The starting design is a nanobody modelled against the flagellar motor protein MotB from Bacteroidota, where it rests on a helix and the loop leading into it.

Target sequence: MQDTKLLFFFFLTGSMFTLQAQKMNAPSSQADKPIDIIKVYEMVVAEGYESSQIFETLATENFYLSNFEEAKKWFEKLFALNPNPEPLAYYRYAKSLEALKDLEKANQYLALYNSKLNK

Starting nanobody: QVQLVETGGGLVQPGGSLRLSCTASGFTFSKSIMTWYRQAPGKQRELVAVISSKGNTKNYTDSVRGRFTISRDNTKNMVYLQMNSLKPEDTAVYYCNVMFGNSWGQGTQVTVSS

In silico complex, binder last:
């Protein structure tokens, strides 16, 4: 069960819980807000689940909420677990670092992102 | 093989209550995060409630917070959803699952109508 958690994550996000699609089409009132995926995935991590997909989701969700300290934390955990993530992760990490005034490291990772695009 | 059997649905009036039950097998239930989803007609299935493996942490979508309570009995491999103050917008087929599971039961129909 725990060794296969990565595979199940993909189906969950594809079938019921695509974060961006659910934000756009919810009706008004209480039905406008899906479950807080950050809190759910933090509980998942506290249960001992560690995967690059879980860390990437936590990083990306915090990034879109402008929670840049949290986004930085989860991107660093992502990179520690997966040294070759999707290039957009480097871009969002760099922008998080920019927001936190770590400009030297931000420029380093923006350059890394750009180098992945030219392949 | 994962098996999930949902029961307890029915027709109720607004403001009413129902208690859903889910019997689970085919995995180590006591070490698994359990969930309830619902799917209203014409909509995608949405995650409604989540409970940690020990039952000490729970999360809900905002539309049901304060009205629905998820619980579990690890000695019986069961998860429950107590639904109070039901509204017409709670009308859906309700499904339990293990977190990240891709096997689904038939669900149980909840209909809230006057």
């Amino acid at each position: 069960m725990q060794d296969t958690k990565l595979l199940f994550f993909f189906f969950l996000t594809g079938s019921m819980f695509t974060l961006q699609a659910q934000k756009m089409n919810a009706p008004s009132s209480q039905a406008d807000k899906p479950i807080d995926i950050i809190k759910v995935y933090e509980m998942v991590v506290a249960e001992g689940y560690e995967s690059s997909q879980i860390f990437e989701t936590l990083a990306t969700e915090n990034f879109y909420l402008s929670n840049f300290e949290e986004a930085k934390k989860w991107f660093e955990k992502l990179f520690a677990l997966n040294p070759n993530p999707e290039p957009l992760a480097y871009y969002r990490y760099a922008k998080s670092l920019e927001a936190l005034k770590d400009l030297e490291k931000a420029n380093q990772y923006l350059a890394l992102y750009n180098s992945k695009l030219n392949k | 093989q994962v098996q999930l059997v949902e029961t307890g649905g029915g027709l109720v009036q607004p403001g009413g209550s129902l208690r859903l039950s889910c019997t689970a097998s085919g995995f180590t239930f006591s070490k698994s995060i359990m969930t309830w989803y619902r799917q209203a007609p014409g909509k995608q299935r949405e995650l409604v409630a989540v409970i940690s493996s020990k039952g000490n942490t729970k999360n809900y979508t905002d539309s049901v917070r304060g009205r629905f309570t998820i619980s579990r009995d690890n000695t019986k491999n069961m998860v429950y959803l107590q639904m109070n103050s039901l509204k017409p917008e709670d009308t859906a087929v309700y499904y339990c699952n293990v977190m990240f599971g891709n096997s689904w039961g038939q669900g149980t129909q909840v209909t809230v109508s006057s």

Numbering runs sequentially along each chain, not by an antibody scheme. The binder's I33, in CDR1, lies against target M43, V44 and E47. From CDR2, V50, S52 and T57 gather around target M43, and S53 hydrogen-bonds to target E47. M99 and F100 of CDR3 cover target V44, while framework residues L47 and T61 meet the target loop at I35. All structures and binding outcomes here are computed, not measured.

The first mutant combines S52R and G101S. Binder S52 touches target M43, whereas G101 has no steady partner. The pair is predicted to weaken binding greatly, and no reliable pose emerges. Arginine may be too bulky at 52, but the two effects cannot be separated.

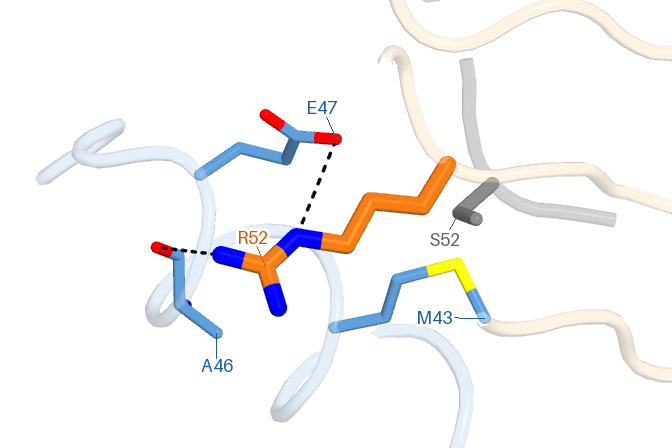
S52R near target M43, A46 and E47, with the old side chain gray, the new one orange and target residues blue. Dashes in these pictures mark polar contacts in a single prediction; a bond that most other predictions lack is treated as absent in the text.

F100D puts a carboxylate in place of the ring that covers target V44. This mutant is expected to be a far weaker binder and cannot be placed with confidence. A charge probably gains little on this nonpolar surface to repay the cost of shedding water.

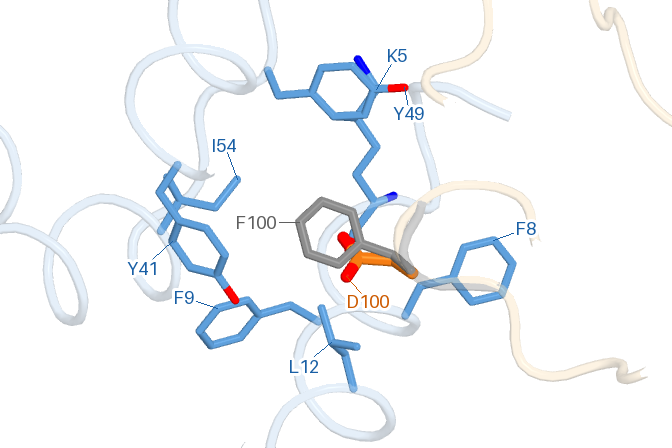
F100D near target Y41, Y49 and I54.

S52R returns alongside F100Y, changing the residues that touch target M43 and V44. Predicted binding is again much worse, with no dependable pose. Since S52R is present, this says little about tyrosine itself.

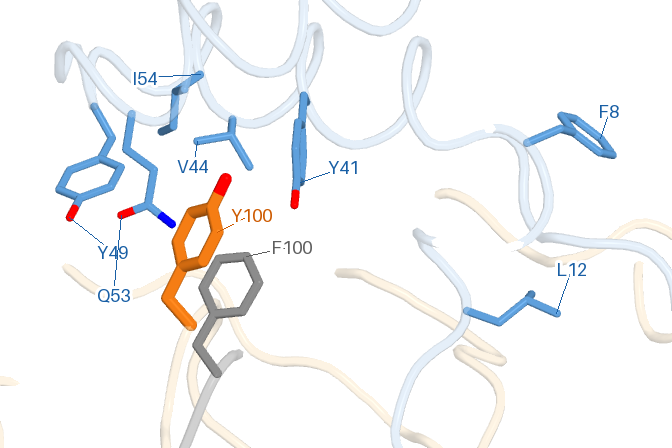
F100Y near target Y41, V44, Y49 and I54.

N59F replaces a CDR2 asparagine that only grazes target I35, K39, V40 and M43. The mutation is predicted to strengthen binding, and this mutant becomes the working design. The ring packs against all four residues and target K33. The pose shifts: binder V50 and S52 lose their packing on the helix, while Y60 meets target D32 and forms backbone hydrogen bonds with target K33 and I35. Phenylalanine seems to fill the space between helix and loop, aligning the two backbones.

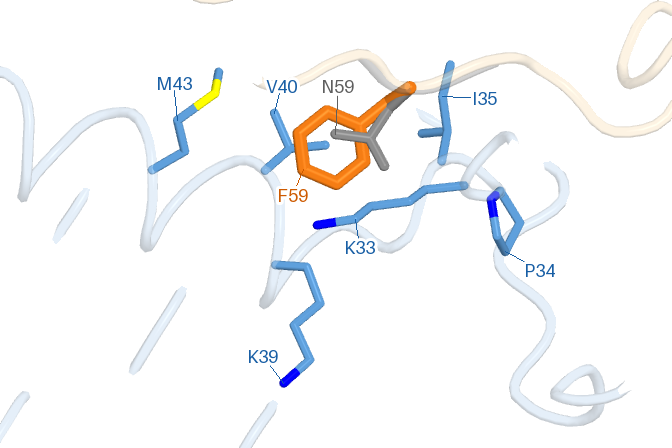
N59F among target K33, I35, K39, V40 and M43.

F100H alters a ring that now contacts target F8, V44, Y49 and I54. The mutant is predicted to bind far worse. In a shifted pose, histidine merely brushes target Y41 and I54, suggesting that a smaller, more polar ring cannot cover this hydrophobic patch.

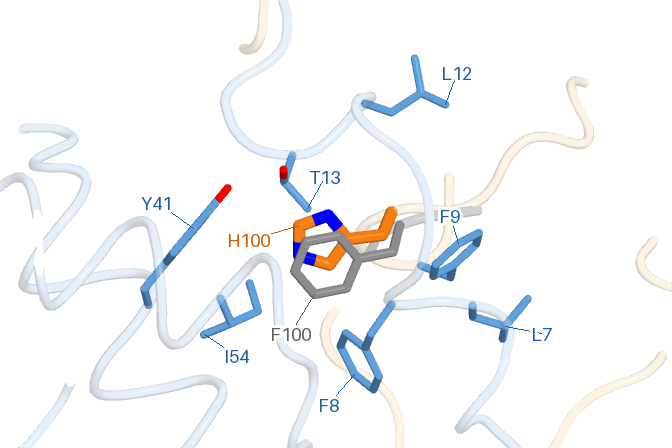
F100H near target F8, Y41 and I54.

S32R and S53K come together. Binder S32 lightly touches target Y49, and S53 hydrogen-bonds to target E47 through both backbone and side chain. The result is expected to be a stronger binder, and both mutations join N59F in the working design. R32 hydrogen-bonds to target Y49. K53 keeps the backbone bond, packs along target E47 and bonds to its backbone. Longer reach and positive charge near a glutamate may both help, though neither mutation can be credited alone.

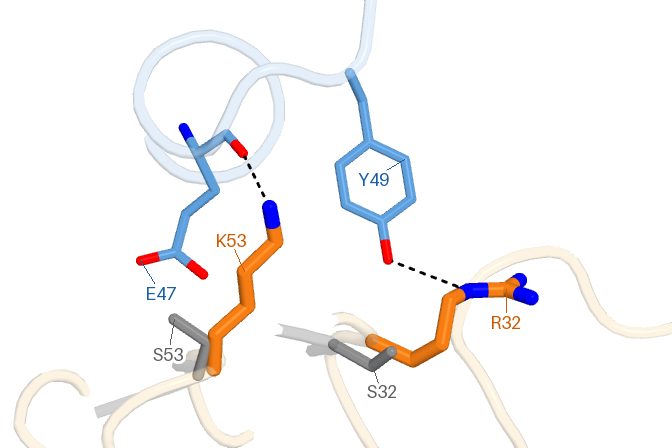
S53K and S32R beside target E47 and Y49.

I33L rearranges a side chain that contacts target M43, V44, E47 and Y49, at a position whose backbone also bonds to Y49. It is predicted to weaken binding. Leucine loses that bond and the V44 contact, and as the pose moves, binder L47 and F59 leave target I35. Since the two residues are isomers, shape is the likely cause.

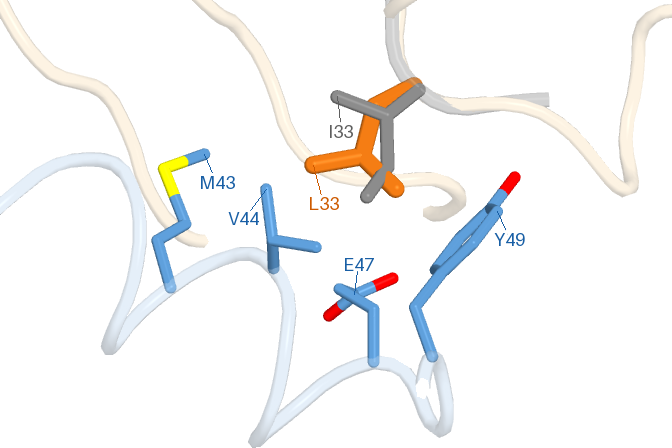
I33L against target M43, V44, E47 and Y49.

F59L removes the ring spanning target K33, I35, K39, V40 and M43. This mutant is predicted to bind worse. Leucine retains the three helix contacts but misses the loop, and the shifted pose lacks the backbone bonds of binder Y60. Hydrophobicity without the ring's reach appears insufficient.

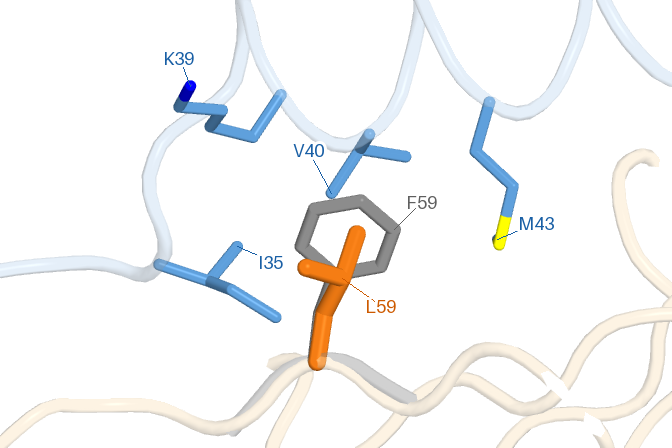
F59L near target I35, K39, V40 and M43.

S52M enlarges a serine that now only skims target M43 and E47. A much weaker binder is expected. Methionine packs on both, and binder T57 reaches target K33, but binder I33 loses its hold on M43 and E47. The larger side chain apparently gains its contacts at a neighbour's expense.

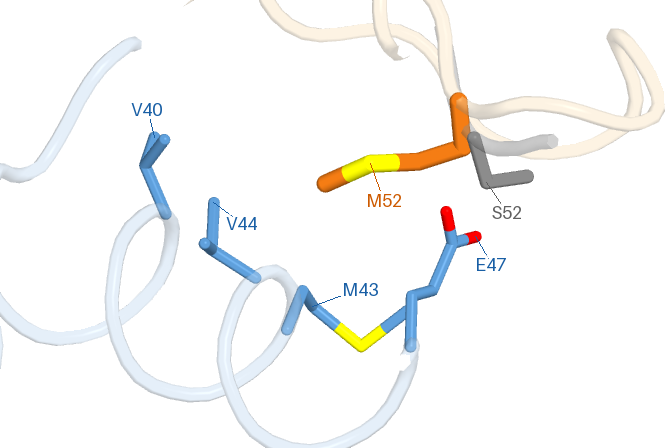
S52M near target V40, M43, V44 and E47.

I33F and M99L change two binder residues that share target V44, with I33 also touching M43, E47 and Y49. Together they are predicted to weaken binding. The nanobody adopts a different pose, in which F33 lacks target Y49 and L99 lies on target V40. Either mutation could drive this rearrangement.

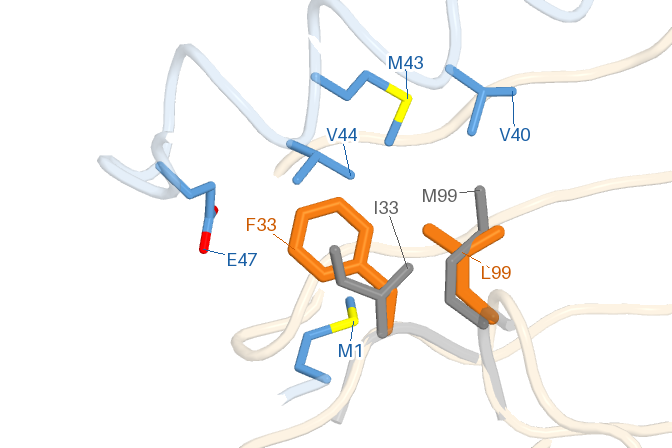
I33F and M99L near target V40, M43, V44 and E47.

S52K is paired with T57S. Binder T57 leans on target M43, while S52 makes slight contact with M43 and E47. Predicted binding is far worse, and no trustworthy pose results. Crowding at 52 would fit the earlier mutants, although losing threonine's methyl group may also matter.

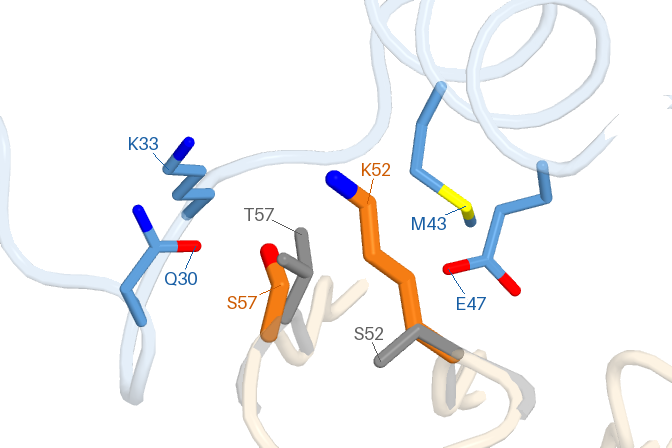
S52K and T57S near target K33, M43 and E47.

T57M and F59Y lengthen a side chain on target M43 and add a hydroxyl to the ring between helix and loop. The mutant is expected to be a weaker binder. Yet Y59 keeps the phenylalanine's partners and M57 adds target Q30 and K33, so the contacts do not explain the loss.

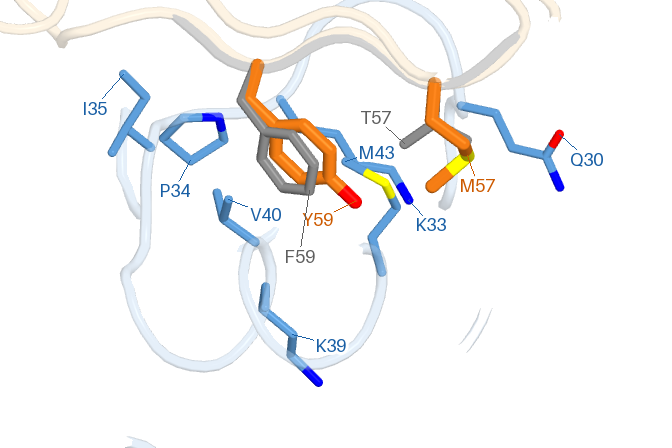
F59Y and T57M among target Q30, K33, I35, V40 and M43.

I33V shortens the residue lying across target M43, V44, E47 and Y49, while S52Y enlarges its lightly engaged neighbour. The combination is predicted to weaken binding sharply, leaving the pose uncertain. Reduced packing at 33 and excess bulk at 52 are both plausible causes.

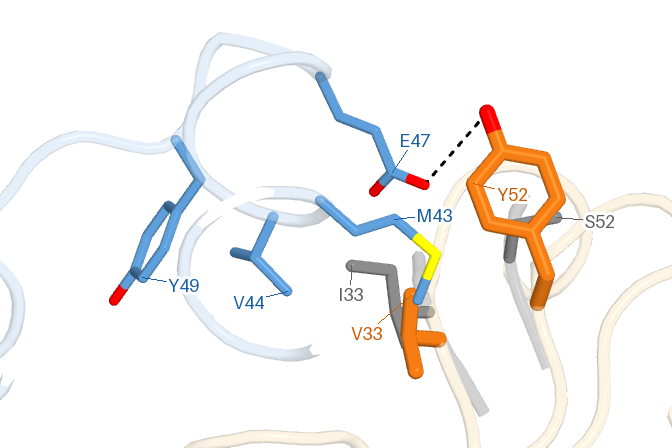
I33V and S52Y near target M43, V44, E47 and Y49.

N56T changes a binder residue with no lasting target contact, and F59N returns the ring between helix and loop to asparagine. This mutant is predicted to bind worse. T56 remains unengaged, N59 packs only on target V40, and the pose shifts so that binder Y60 loses its backbone bonds. The reversion is the likelier cause, since it undoes the contacts gained with N59F.

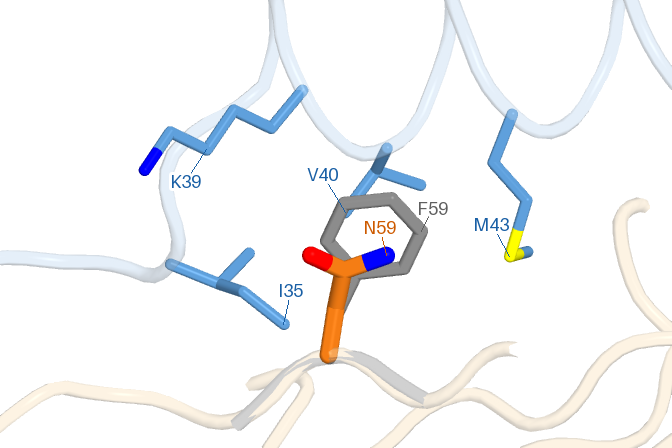
F59N near target I35, K39, V40 and M43.

I33F now appears alone, replacing the isoleucine on target M43, V44, E47 and Y49. Binding is predicted to weaken. The ring touches the same residues, but the pose shifts, breaking the hydrogen bonds from binder positions 32 and 33 to target Y49 and from the K53 backbone to target E47. Its bulk probably pushes these partners out of alignment.

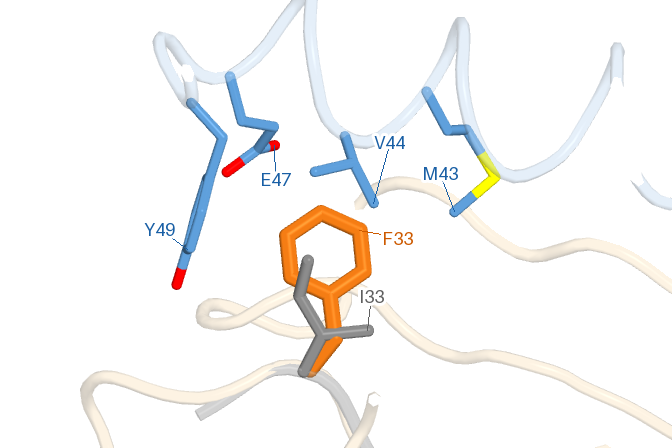
I33F against target M43, V44, E47 and Y49.

Combining I33F with F59L alters both the contact around target V44 and Y49 and the bridge from target I35 to M43. The mutant is expected to be a far weaker binder, and it has no convincing pose. Each mutation is unfavourable alone, so their costs appear to accumulate.

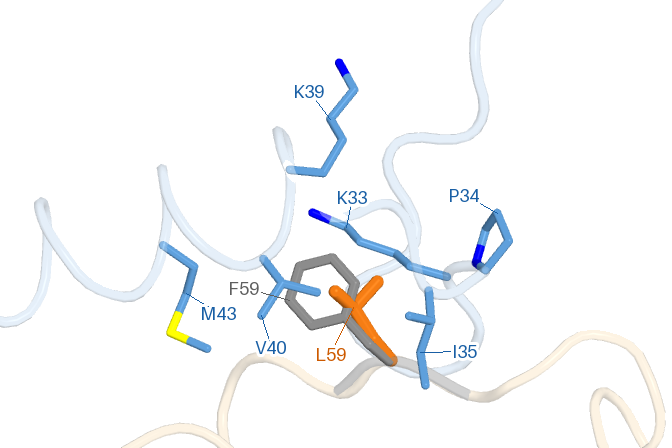
F59L near target K33, I35, K39, V40 and M43.

F100N substitutes a small amide for the ring on target Y41, V44, Y49 and I54. It is predicted to weaken binding severely. N100 finds no steady partner, the pose moves, and binder R32 and I33 lose their hydrogen bonds to target Y49. The ring may therefore also steady the neighbouring CDR1 contacts.

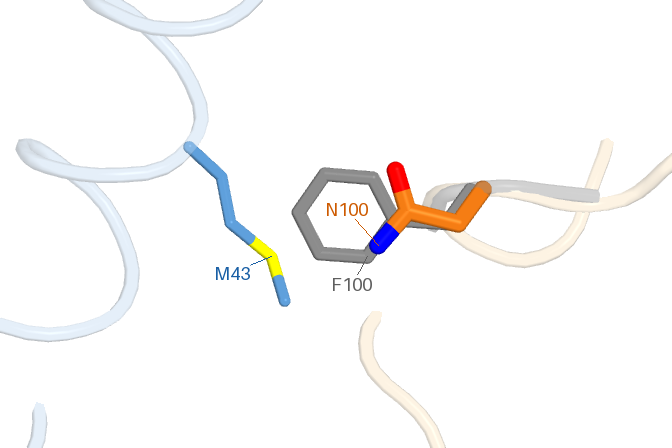
F100N with target M43.

K53H and F59Y alter the lysine bonded to target E47 and the ring between target I35 and M43. The pair is predicted to bind much worse, with no credible pose. Histidine lacks lysine's reach and is mostly uncharged, which may matter, but F59Y is never tested alone and could share the blame.

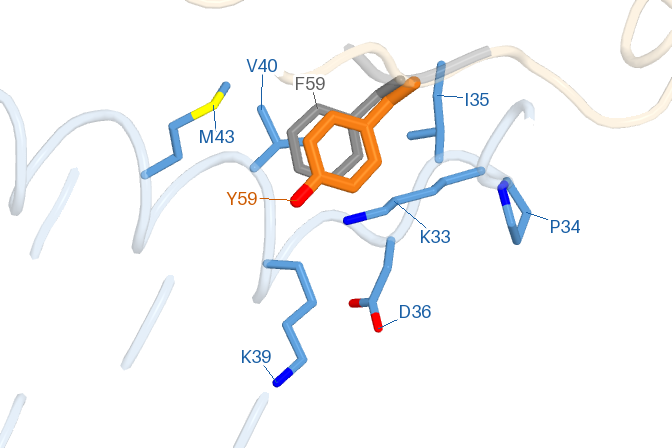
F59Y among target K33, I35, K39, V40 and M43.

The best design overall is the working design carrying S32R, S53K and N59F. It is predicted to bind far better than the start, with moderate confidence in the modelled interface.

Final nanobody: QVQLVETGGGLVQPGGSLRLSCTASGFTFSKRIMTWYRQAPGKQRELVAVISKKGNTKFYTDSVRGRFTISRDNTKNMVYLQMNSLKPEDTAVYYCNVMFGNSWGQGTQVTVSS

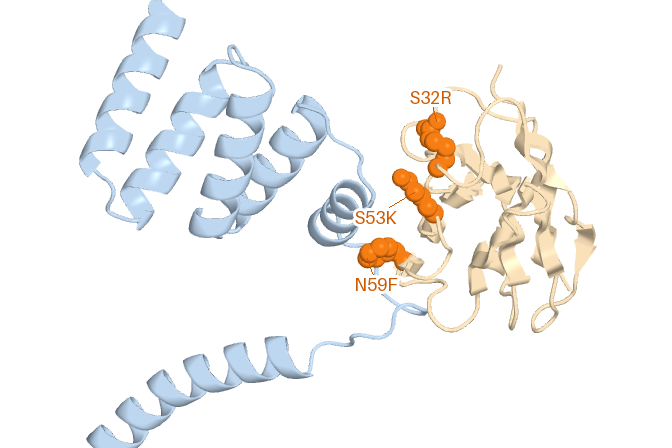
The final complex, with the target pale blue, the binder pale orange and side chains that differ from the start as orange spheres.

The predictions favour a binder that holds both the MotB helix and the loop before it, using three closely fitted hydrophobic side chains. Phenylalanine at binder position 59 bridges helix and loop, flanked by K58 and Y60, whose backbones pair with the target loop. Isoleucine at 33 fits across target M43, V44, E47 and Y49, and phenylalanine at 100 covers target Y41, V44, Y49 and I54. Beside these, the long basic residues R32 and K53, favoured as a pair, hydrogen-bond to target Y49 and E47.

The same predictions argue for keeping binder position 52 small, and against polar or charged residues at 100, leucine or phenylalanine at 33, and smaller side chains at 59. Extra contacts alone are a poor guide, because a side chain that touches more of this target can displace its neighbours.